Scientist: The target is peptidase S1 from Halomonas, possibly a single domain of it: MVAIQGKQGRHAWMGALVGAGLMLVGVSGAQANDLNWQATPTYGSVSLSSGFMPDPHQVSLSAGGSTQVTSSLGSGCAGYVHGGAPDVDLYYDAGSLPLHIYVESQTDTTLVINAPDGRWYCNDDAIGLDPMVSFPKAQSGMYNIWVGVWGSSDLRSATLNFTEITPR
The starting nanobody, numbered sequentially along its chain, is: EVKLVESGGGLVQPGGSLRLSCAASGSNVDFFVMGWYRQTPGKQRDLVADIFDSGSTNYGDSVKGRFTISRDNTKNTVYLQMNSLKPEDTAVYYCYGISDDDEPYWGQGTQVTVSS

Modelled complex:
């Protein structure tokens, strides 16, 4: 009974792997979370200068996707996002005020941000609070933003907020 | 249709200089910001520099003091003067611009290689 030729191929790989290393050759092409920051953001770009109005600036979106984000990307990074493109790109011309980026949703969402310094800033809100990332001395530049769903690849409604004042 | 076209990349020895240029084809787009990111295979993207229409500039920590960004708004062109180049500056340099209408534009990238 060899109707499972695909499975036999996998067993041969497992037998040859002797270690996850060999079996993961095809999977090892997935670097630390394949998040495509260059793609056109799914929900658009936002250009803001310090002192912007209205504050908060809000973007409605569907959080989630099929790409799992893990702490290998950075501290607090979690959830399922759409790795093929950012949800939103922010182009921020900073002043002296802090910048806060936060998500409001009926579900447990996560926030994954690549900031102008190239570093990843994340909040998984595992305790059920709305995730927020704060930049007390925000840099001017491009912020690539993904809003994820914790624990599943389901899509959930959310509102992404940008504010320079104390978040509600 | 507006395209960003990079030029000035190439091979240079350590301590050398290059000047990158990025020009928008199409005369009807005003850019809120123009600038450069770079990426080496297997590494995260790295801000090189950008310049806003306000004149505000932002530089990556690793290039501050060595690289200078400028723009000519009348030509929709951004320039990156790269001095004191190091092997770690080897990367693909991507030009980008964001229009006043929040439309993103990316170049295809230009290779800079710093090798002795």
């Amino acid at each position: 009974m060899v109707a499972i030729q695909g499975k036999q191929g996998r067993h041969a790989w497992m037998g040859a792997l002797v270690g996850a290393g060999l079996m993961l050759v095809g999977v090892s092409g997935a670097q630390a979370n394949d998040l495509n920051w260059q793609a056109t953001p799914t929900y658009g770009s936002v250009s803001l200068s310090s002192g912007f109005m209205p504050d908060p600036h809000q973007v409605s979106l569907s959080a989630g996707g099929s790409t799992q984000v893990t702490s290998s990307l950075g501290s607090g990074c979690a959830g399922y996002v759409h790795g093929g493109a950012p949800d939103v790109d922010l182009y921020y011309d900073a002043g002296s005020l802090p910048l806060h980026i936060y998500v409001e949703s009926q579900t447990d969402t996560t926030l994954v941000i690549n900031a102008p310094d190239g570093r990843w800033y994340c909040n998984d809100d595992a305790i059920g609070l709305d995730p927020m990332v704060s930049f007390p001395k925000a840099q001017s530049g491009m912020y690539n933003i993904w809003v994820g769903v914790w624990g599943s690849s389901d899509l959930r409604s959310a509102t992404l907020n940008f504010t320079e004042i104390t978040p509600r | 249709e507006v395209k960003l076209v990079e030029s000035g990349g190439g091979l240079v020895q350590p301590g050398g200089s290059l000047r990158l240029s990025c020009a928008a084809s199409g005369s009807n787009v005003d850019f809120f910001v123009m600038g450069w990111y770079r990426q080496t295979p297997g590494k995260q993207r790295d801000l090189v520099a950008d310049i806003f229409d306000s004149g505000s500039t932002n530089y990556g920590d690793s290039v501050k003091g060595r690289f200078t960004i400028s723009r000519d708004n009348t030509k929709n062109t951004v320039y990156l003067q790269m001095n004191s180049l190091k092997p770690e500056d080897t990367a693909v340099y991507y030009c980008y611009g964001i229009s006043d209408d929040d439309e993103p534009y990316w170049g295809q990238g230009t290779q800079v290689t710093v090798s002795s």

Colleague: All the structures and binding outcomes are predictions from modeled complexes, not measurements.

Scientist: How should a candidate with D50E in CDR2 rank against the starting design?

Colleague: Below it, by prediction. The binder's Asp50 only grazes the target's Ser140, Gly141 and Met142. With the longer glutamate, the complex cannot be placed reliably, so no contacts explain the drop.

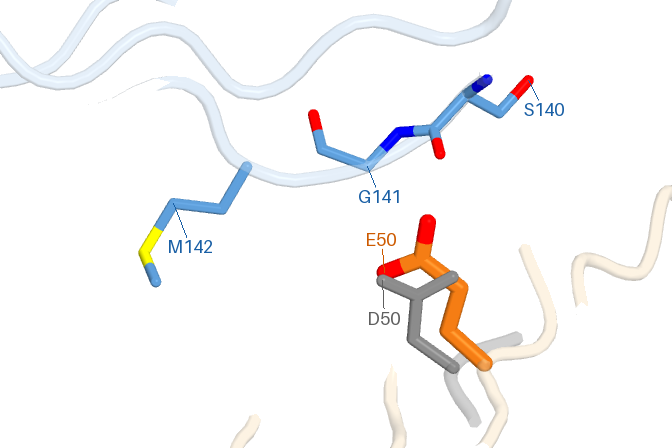
D50E beside target Ser140, Gly141 and Met142, with the old side chain gray, the new one orange and target residues blue. Here and below, any dashes link polar atoms that lie close in one sampled model; a bond that most other predictions lack is treated as absent in the text.

Scientist: What's the binding outcome of N58G, also in CDR2?

Colleague: A predicted improvement, making this the current lead. Asn58 rests against the target's Ser140 and hydrogen-bonds to its backbone, whereas glycine hardly reaches it. The binder shifts: its Asp61 gains a salt bridge to target Arg119, although its Asp53 nears the like-charged target Asp93 and its Asp102 leaves target Ser45. Removing the side chain may allow a better overall fit.

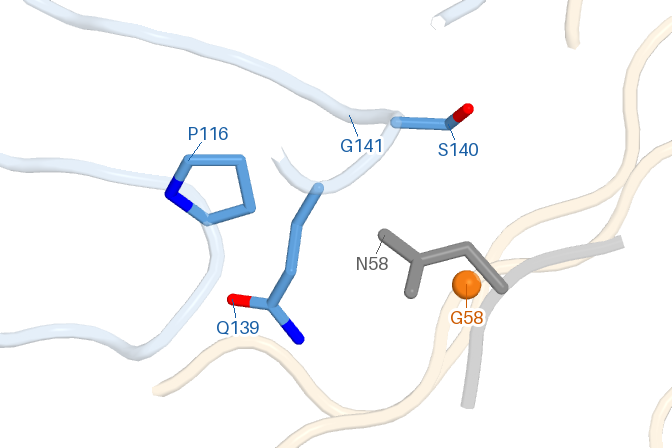
N58G with target Pro116, Gln139, Ser140 and Gly141.

Scientist: How would binding shift with F32V in CDR1 plus D50N?

Colleague: It is expected to weaken. Phe32 lies against the target's Ser47 and Tyr91, while the smaller valine only brushes Ser47, and the pose moves. Asn50 gains a hydrogen bond to the backbone of target Ser140. Losing the ring may outweigh that, but the substitutions aren't separated here.

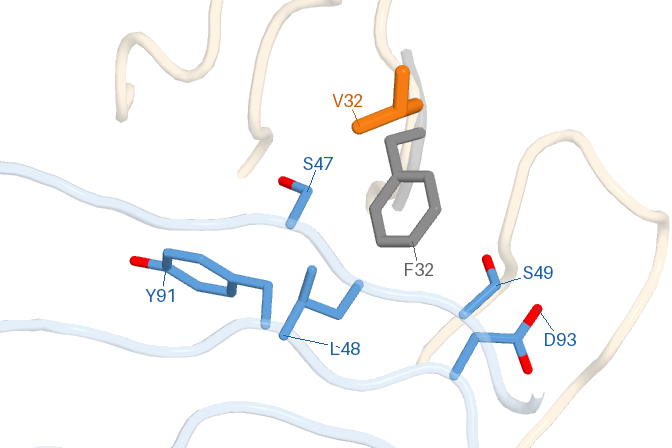
F32V with target Ser47, Tyr91 and Asp93.

Scientist: What do I98V and P104A in CDR3 do to recognition of the target?

Colleague: Predicted recognition improves, and both join the current lead. Valine keeps the contact Ile98 makes with the target's Tyr91, and Ala104 reaches that ring where proline has no steady contact. Small nonpolar groups plausibly fit well around it, though neither substitution can take sole credit.

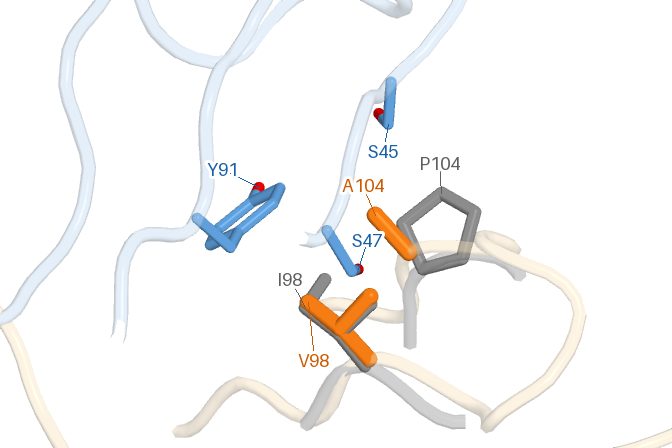
I98V and P104A with target Ser45, Ser47 and Tyr91.

Scientist: Is Y96I with D102L, both in CDR3, likely to hurt the interaction?

Colleague: Yes, the predicted loss is large. Tyr96 sits against the target's Tyr91, which isoleucine scarcely meets. Asp102 hydrogen-bonds to the side chain and backbone of target Ser47. Leucine lies along target Ser45, Val46 and Ser47, but its side chain cannot form such bonds, which may account for part of the loss.

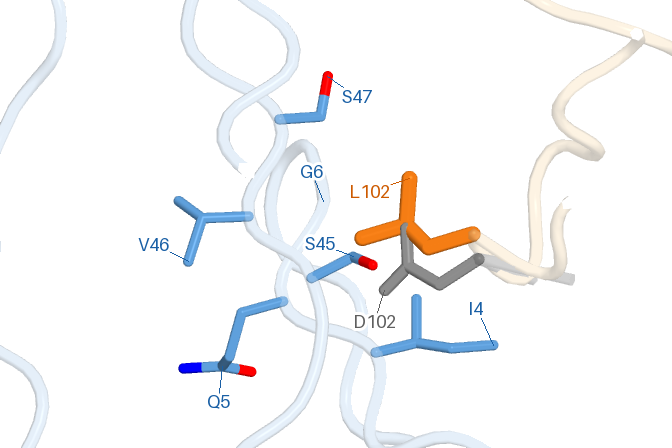
D102L with target Ser45, Val46 and Ser47, the old binder laid onto the new pose.

Scientist: Where does a candidate with D50F and Y59E in CDR2 and S99V in CDR3 rank?

Colleague: Far below the current lead in predicted binding. Position 50 trades a faint contact with the target's Gly141 for packing against Met142. Position 59 goes from skimming target Gln139 to skimming Trp37, and position 99 stays at the edge of target Ser47. The binder sits differently, perhaps to accommodate the bulky phenylalanine, but the cause isn't isolated.

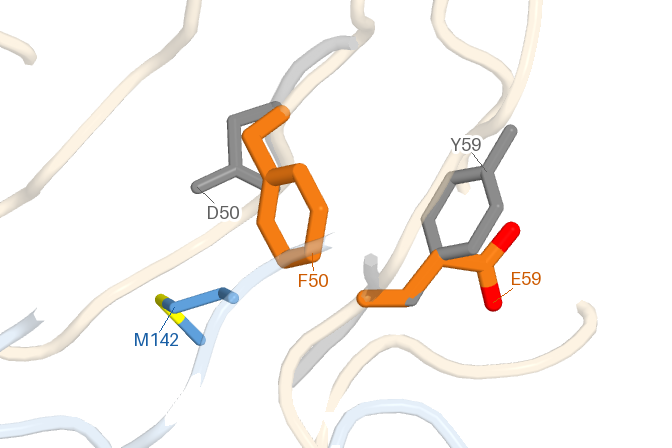
D50F and Y59E with target Met142, the old binder laid onto the new pose.

Scientist: What comes of F32L alone?

Colleague: A large reduction in predicted binding. Leucine is hydrophobic too, yet it loses the target's Tyr91 and keeps just a trace of contact with Ser47. The flat ring of Phe32 seems to span these residues in a way a branched chain cannot.

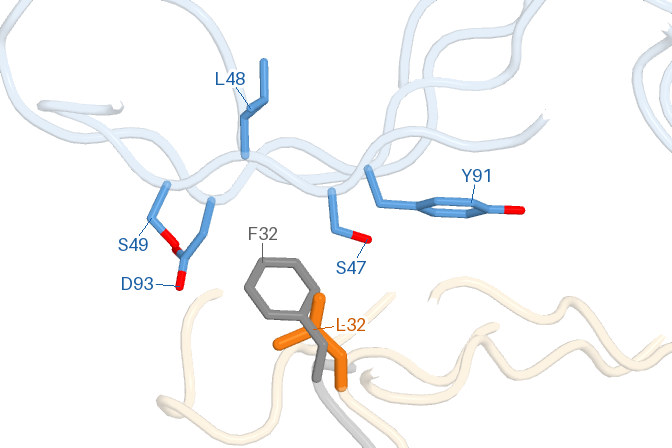
F32L with target Ser47, Tyr91 and Asp93.

Scientist: How would binding change if the binder took on Y96E and V98I?

Colleague: It is predicted to weaken greatly. Tyr96 and Val98 both lean on the target's Tyr91, and the candidate has no dependable placement. Isoleucine makes that contact in the starting design, so I suspect the glutamate, whose charge would be costly to bury beside an aromatic ring.

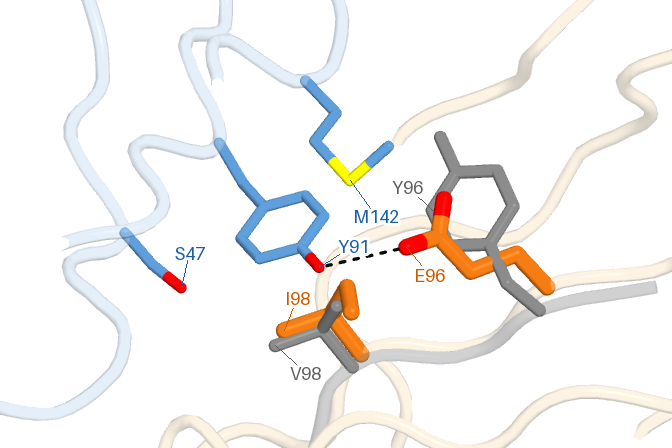
Y96E and V98I with target Ser47, Tyr91 and Met142.

Scientist: How does D102N affect recognition?

Colleague: It looks essentially the same in the predictions, so the current lead keeps Asp102. Asparagine preserves the hydrogen bonds to the side chain and backbone of the target's Ser47 and adds contact with Ser45. Shape and hydrogen bonding appear to matter more here than charge.

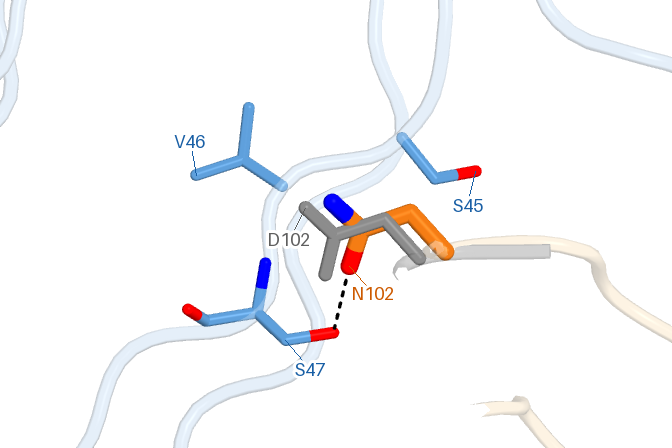
D102N with target Ser45, Val46 and Ser47.

Scientist: Would F32N hurt the interaction?

Colleague: Yes, predicted binding falls sharply. Asparagine gives up Phe32's contact with the target's Tyr91 and only grazes Ser47. A small polar group apparently cannot replace the ring's broad surface.

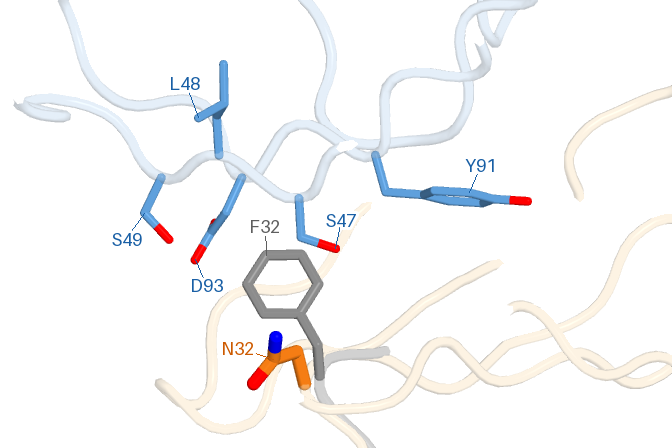
F32N with target Ser47, Tyr91 and Asp93.

Scientist: How should F52V in CDR2, together with V98Y and D102H, be ranked?

Colleague: Far below the current lead, by prediction. Phe52 covers the target's Tyr92, Asp93 and Ser140, Val98 meets Tyr91, and Asp102 bonds to Ser47. All of these sites change at once and no trustworthy arrangement emerges, so the blame can't be divided.

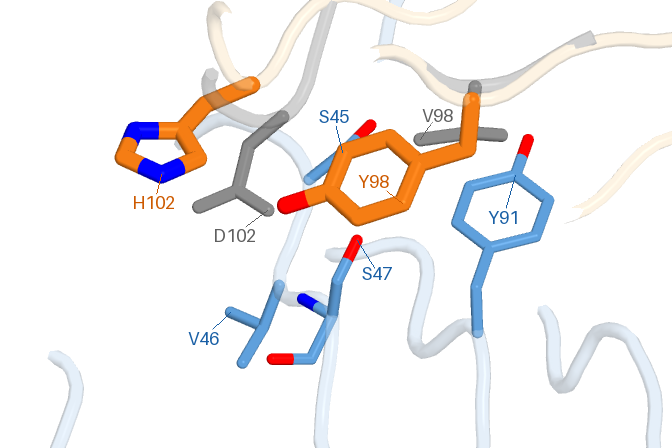
D102H and V98Y with target Ser45, Val46, Ser47 and Tyr91, the variant laid onto the earlier design's pose.

Scientist: What's the outcome of D102H by itself?

Colleague: A predicted reduction. Histidine touches the target's Ser47 and still hydrogen-bonds to its side chain, but loses the backbone bond. Aspartate and asparagine both make that bond, which suggests a compact polar group best suits this strand.

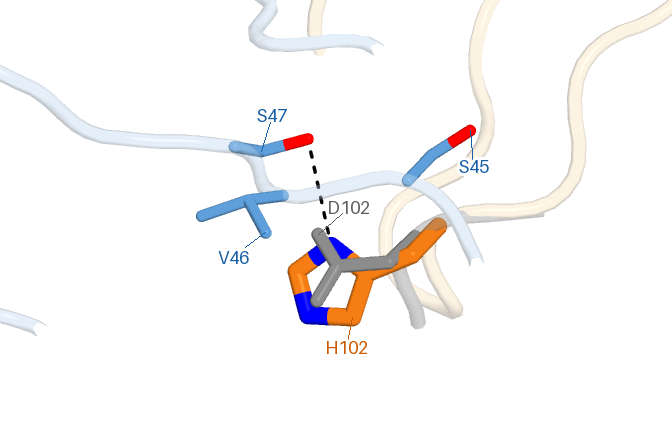
D102H with target Ser45, Val46 and Ser47.

Scientist: How would binding shift with D50E, this time in the current lead?

Colleague: It is predicted to strengthen greatly, so Glu50 is carried forward. Aspartate hardly reaches the target's Gly141, while the longer glutamate hydrogen-bonds to its backbone. The binder's framework Gln44 and Asp46 also gain contacts with target Trp120 and Asp117, respectively, although its Ser56 loses a hydrogen bond to target Asp93. The same substitution ranks lower in the starting design, so its effect evidently depends on the intervening changes, perhaps the room left by Gly58.

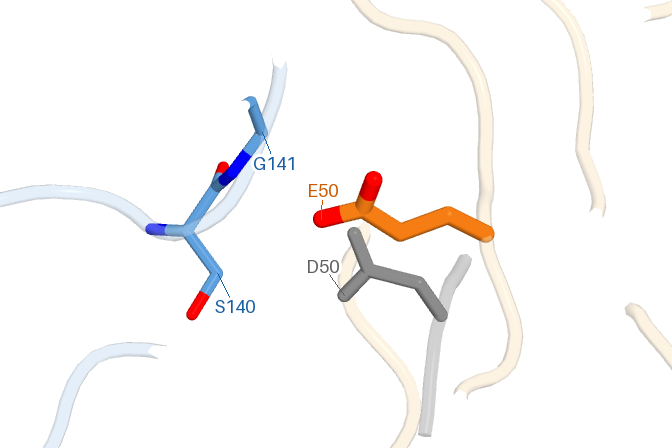
D50E with target Ser140 and Gly141.

Scientist: What do F52L and V98A do to recognition?

Colleague: It suffers badly in the predictions. Phe52 lies across the target's Tyr92, Asp93 and Ser140, and Val98 against Tyr91. The new placement is too uncertain to read contacts from. Both side chains shrink, so lost packing is plausible at either site.

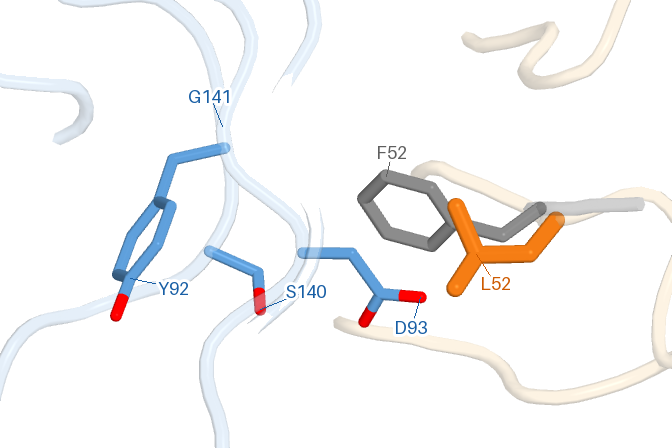
F52L with target Tyr92, Asp93, Ser140 and Gly141, the variant laid onto the earlier design's pose.

Scientist: Is F32Y likely to hurt?

Colleague: Yes, severely, according to the modeling. Tyrosine keeps contact with the target's Ser47 and adds a hydrogen bond to it, but loses Tyr91. The pose shifts, and the binder's Asp102 loses target Val46 and its bond to the Ser47 backbone. Accommodating the hydroxyl seems to cost more than its new bond returns.

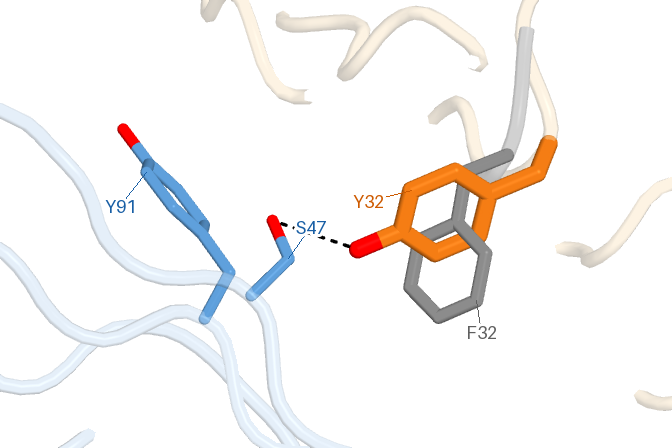
F32Y with target Ser47 and Tyr91, the old binder laid onto the new pose.

Scientist: How does a candidate with F52L, S54D and S56D, all in CDR2, rank?

Colleague: Far below the current lead in predicted binding, with no reliable pose. The binder's serines sit at the fringe of the target's Asp93, so aspartates there could be repelled. The Phe52 ring over target Tyr92, Asp93 and Ser140 is gone too, and either change could be responsible.

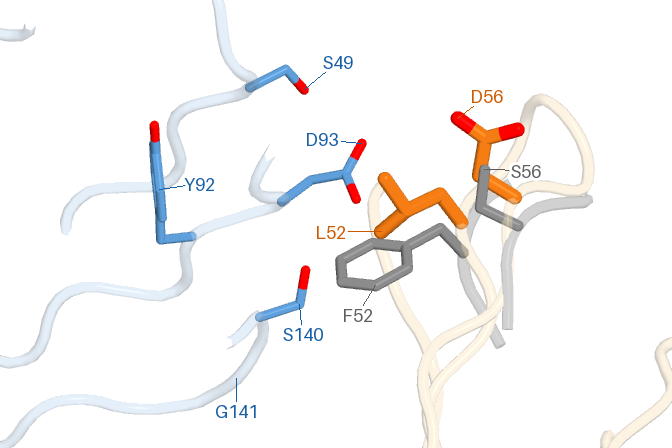
F52L and S56D with target Tyr92, Asp93 and Ser140.

Scientist: What's the outcome of T57I in CDR2 with Y96V and S99T in CDR3?

Colleague: A predicted improvement, and all three enter the current lead. Position 57 has no stable target contact either way, and position 99 still only skims the target's Ser47. Val96 surrenders most of tyrosine's contact with target Tyr91, so that ring is dispensable here. Elsewhere, the binder's Phe32 gains target Leu48, its Glu50 settles against target Ser140, and its Tyr94 meets target Trp37. The benefit may be indirect and can't be assigned to one substitution.

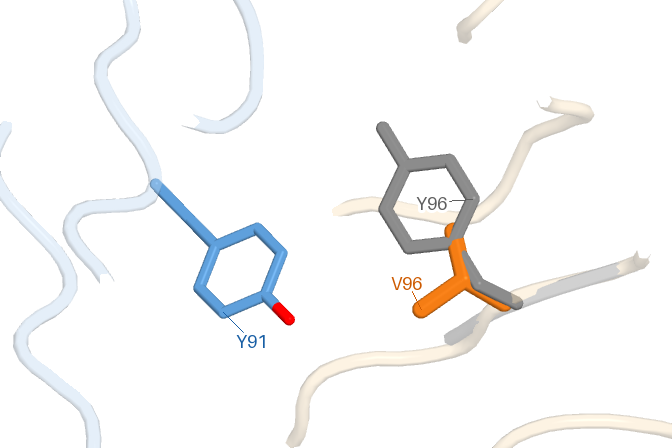
Y96V with target Tyr91.

Scientist: How would binding shift with E50D plus E103D in CDR3?

Colleague: It is expected to stay about level, so the current lead stands. Glu50 rests against the target's Ser140, whereas aspartate just brushes Ser140 and Gly141. Position 103 makes no lasting contact in either form. The binder's Ser56 regains its bond to target Asp93, while its Phe32 loses target Leu48 and its Tyr94 loses a bond to target Gln38. These changes may offset one another, and glutamate's advantage again looks dependent on context.

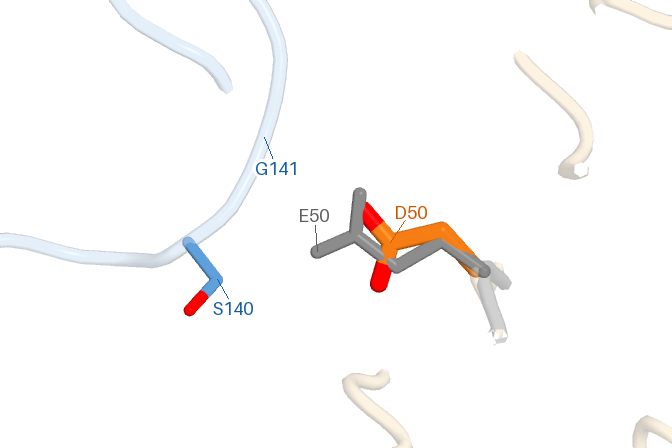
E50D with target Ser140 and Gly141.

Scientist: Which design comes out best overall?

Colleague: The one carrying D50E, T57I, N58G, Y96V, I98V, S99T and P104A. It is predicted to bind far better than the start, with a confidently modeled interface: EVKLVESGGGLVQPGGSLRLSCAASGSNVDFFVMGWYRQTPGKQRDLVAEIFDSGSIGYGDSVKGRFTISRDNTKNTVYLQMNSLKPEDTAVYYCVGVTDDDEAYWGQGTQVTVSS

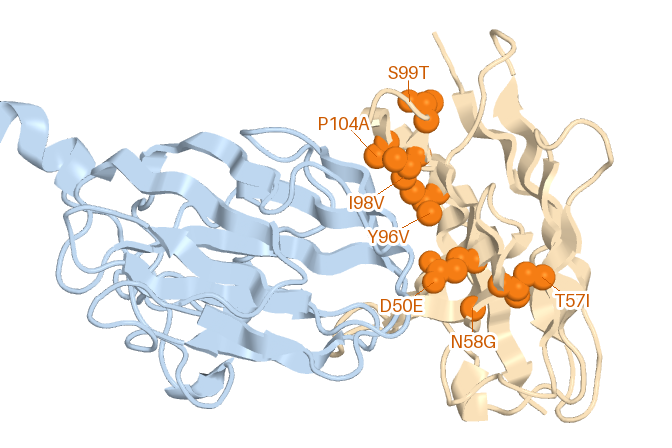
The whole final complex, with the target pale blue, the binder pale orange and side chains that differ from the start as orange spheres.

Scientist: What does this target want from a binder?

Colleague: The predictions favor nonpolar packing around the target's Tyr91, supplied by the binder's Phe32 and the small Val98 and Ala104. They favor a compact hydrogen-bonding residue at binder position 102, aspartate or asparagine, facing target Ser47. They also favor keeping Phe52 over target Tyr92, Asp93 and Ser140, although it is only ever replaced alongside other substitutions. Nearby, glycine suits binder position 58, and glutamate at 50 helps in some backgrounds.

The framework carries much of the remaining interface, though no substitution probes it. The binder's Tyr37, Tyr94 and Trp106 cover the hydrophobic patch of target Trp37 and Met142. Its Arg45 hydrogen-bonds to target Asn114, Asn144 and the neighboring backbone, and its Leu47 sits against target Pro116.

The predictions argue against replacing the binder's Phe32, even with tyrosine, and against histidine at 102. On weaker evidence from combined substitutions, they also disfavor leucine at 102, phenylalanine at 50, a charge at 96 and extra acidic residues facing the target's Asp93.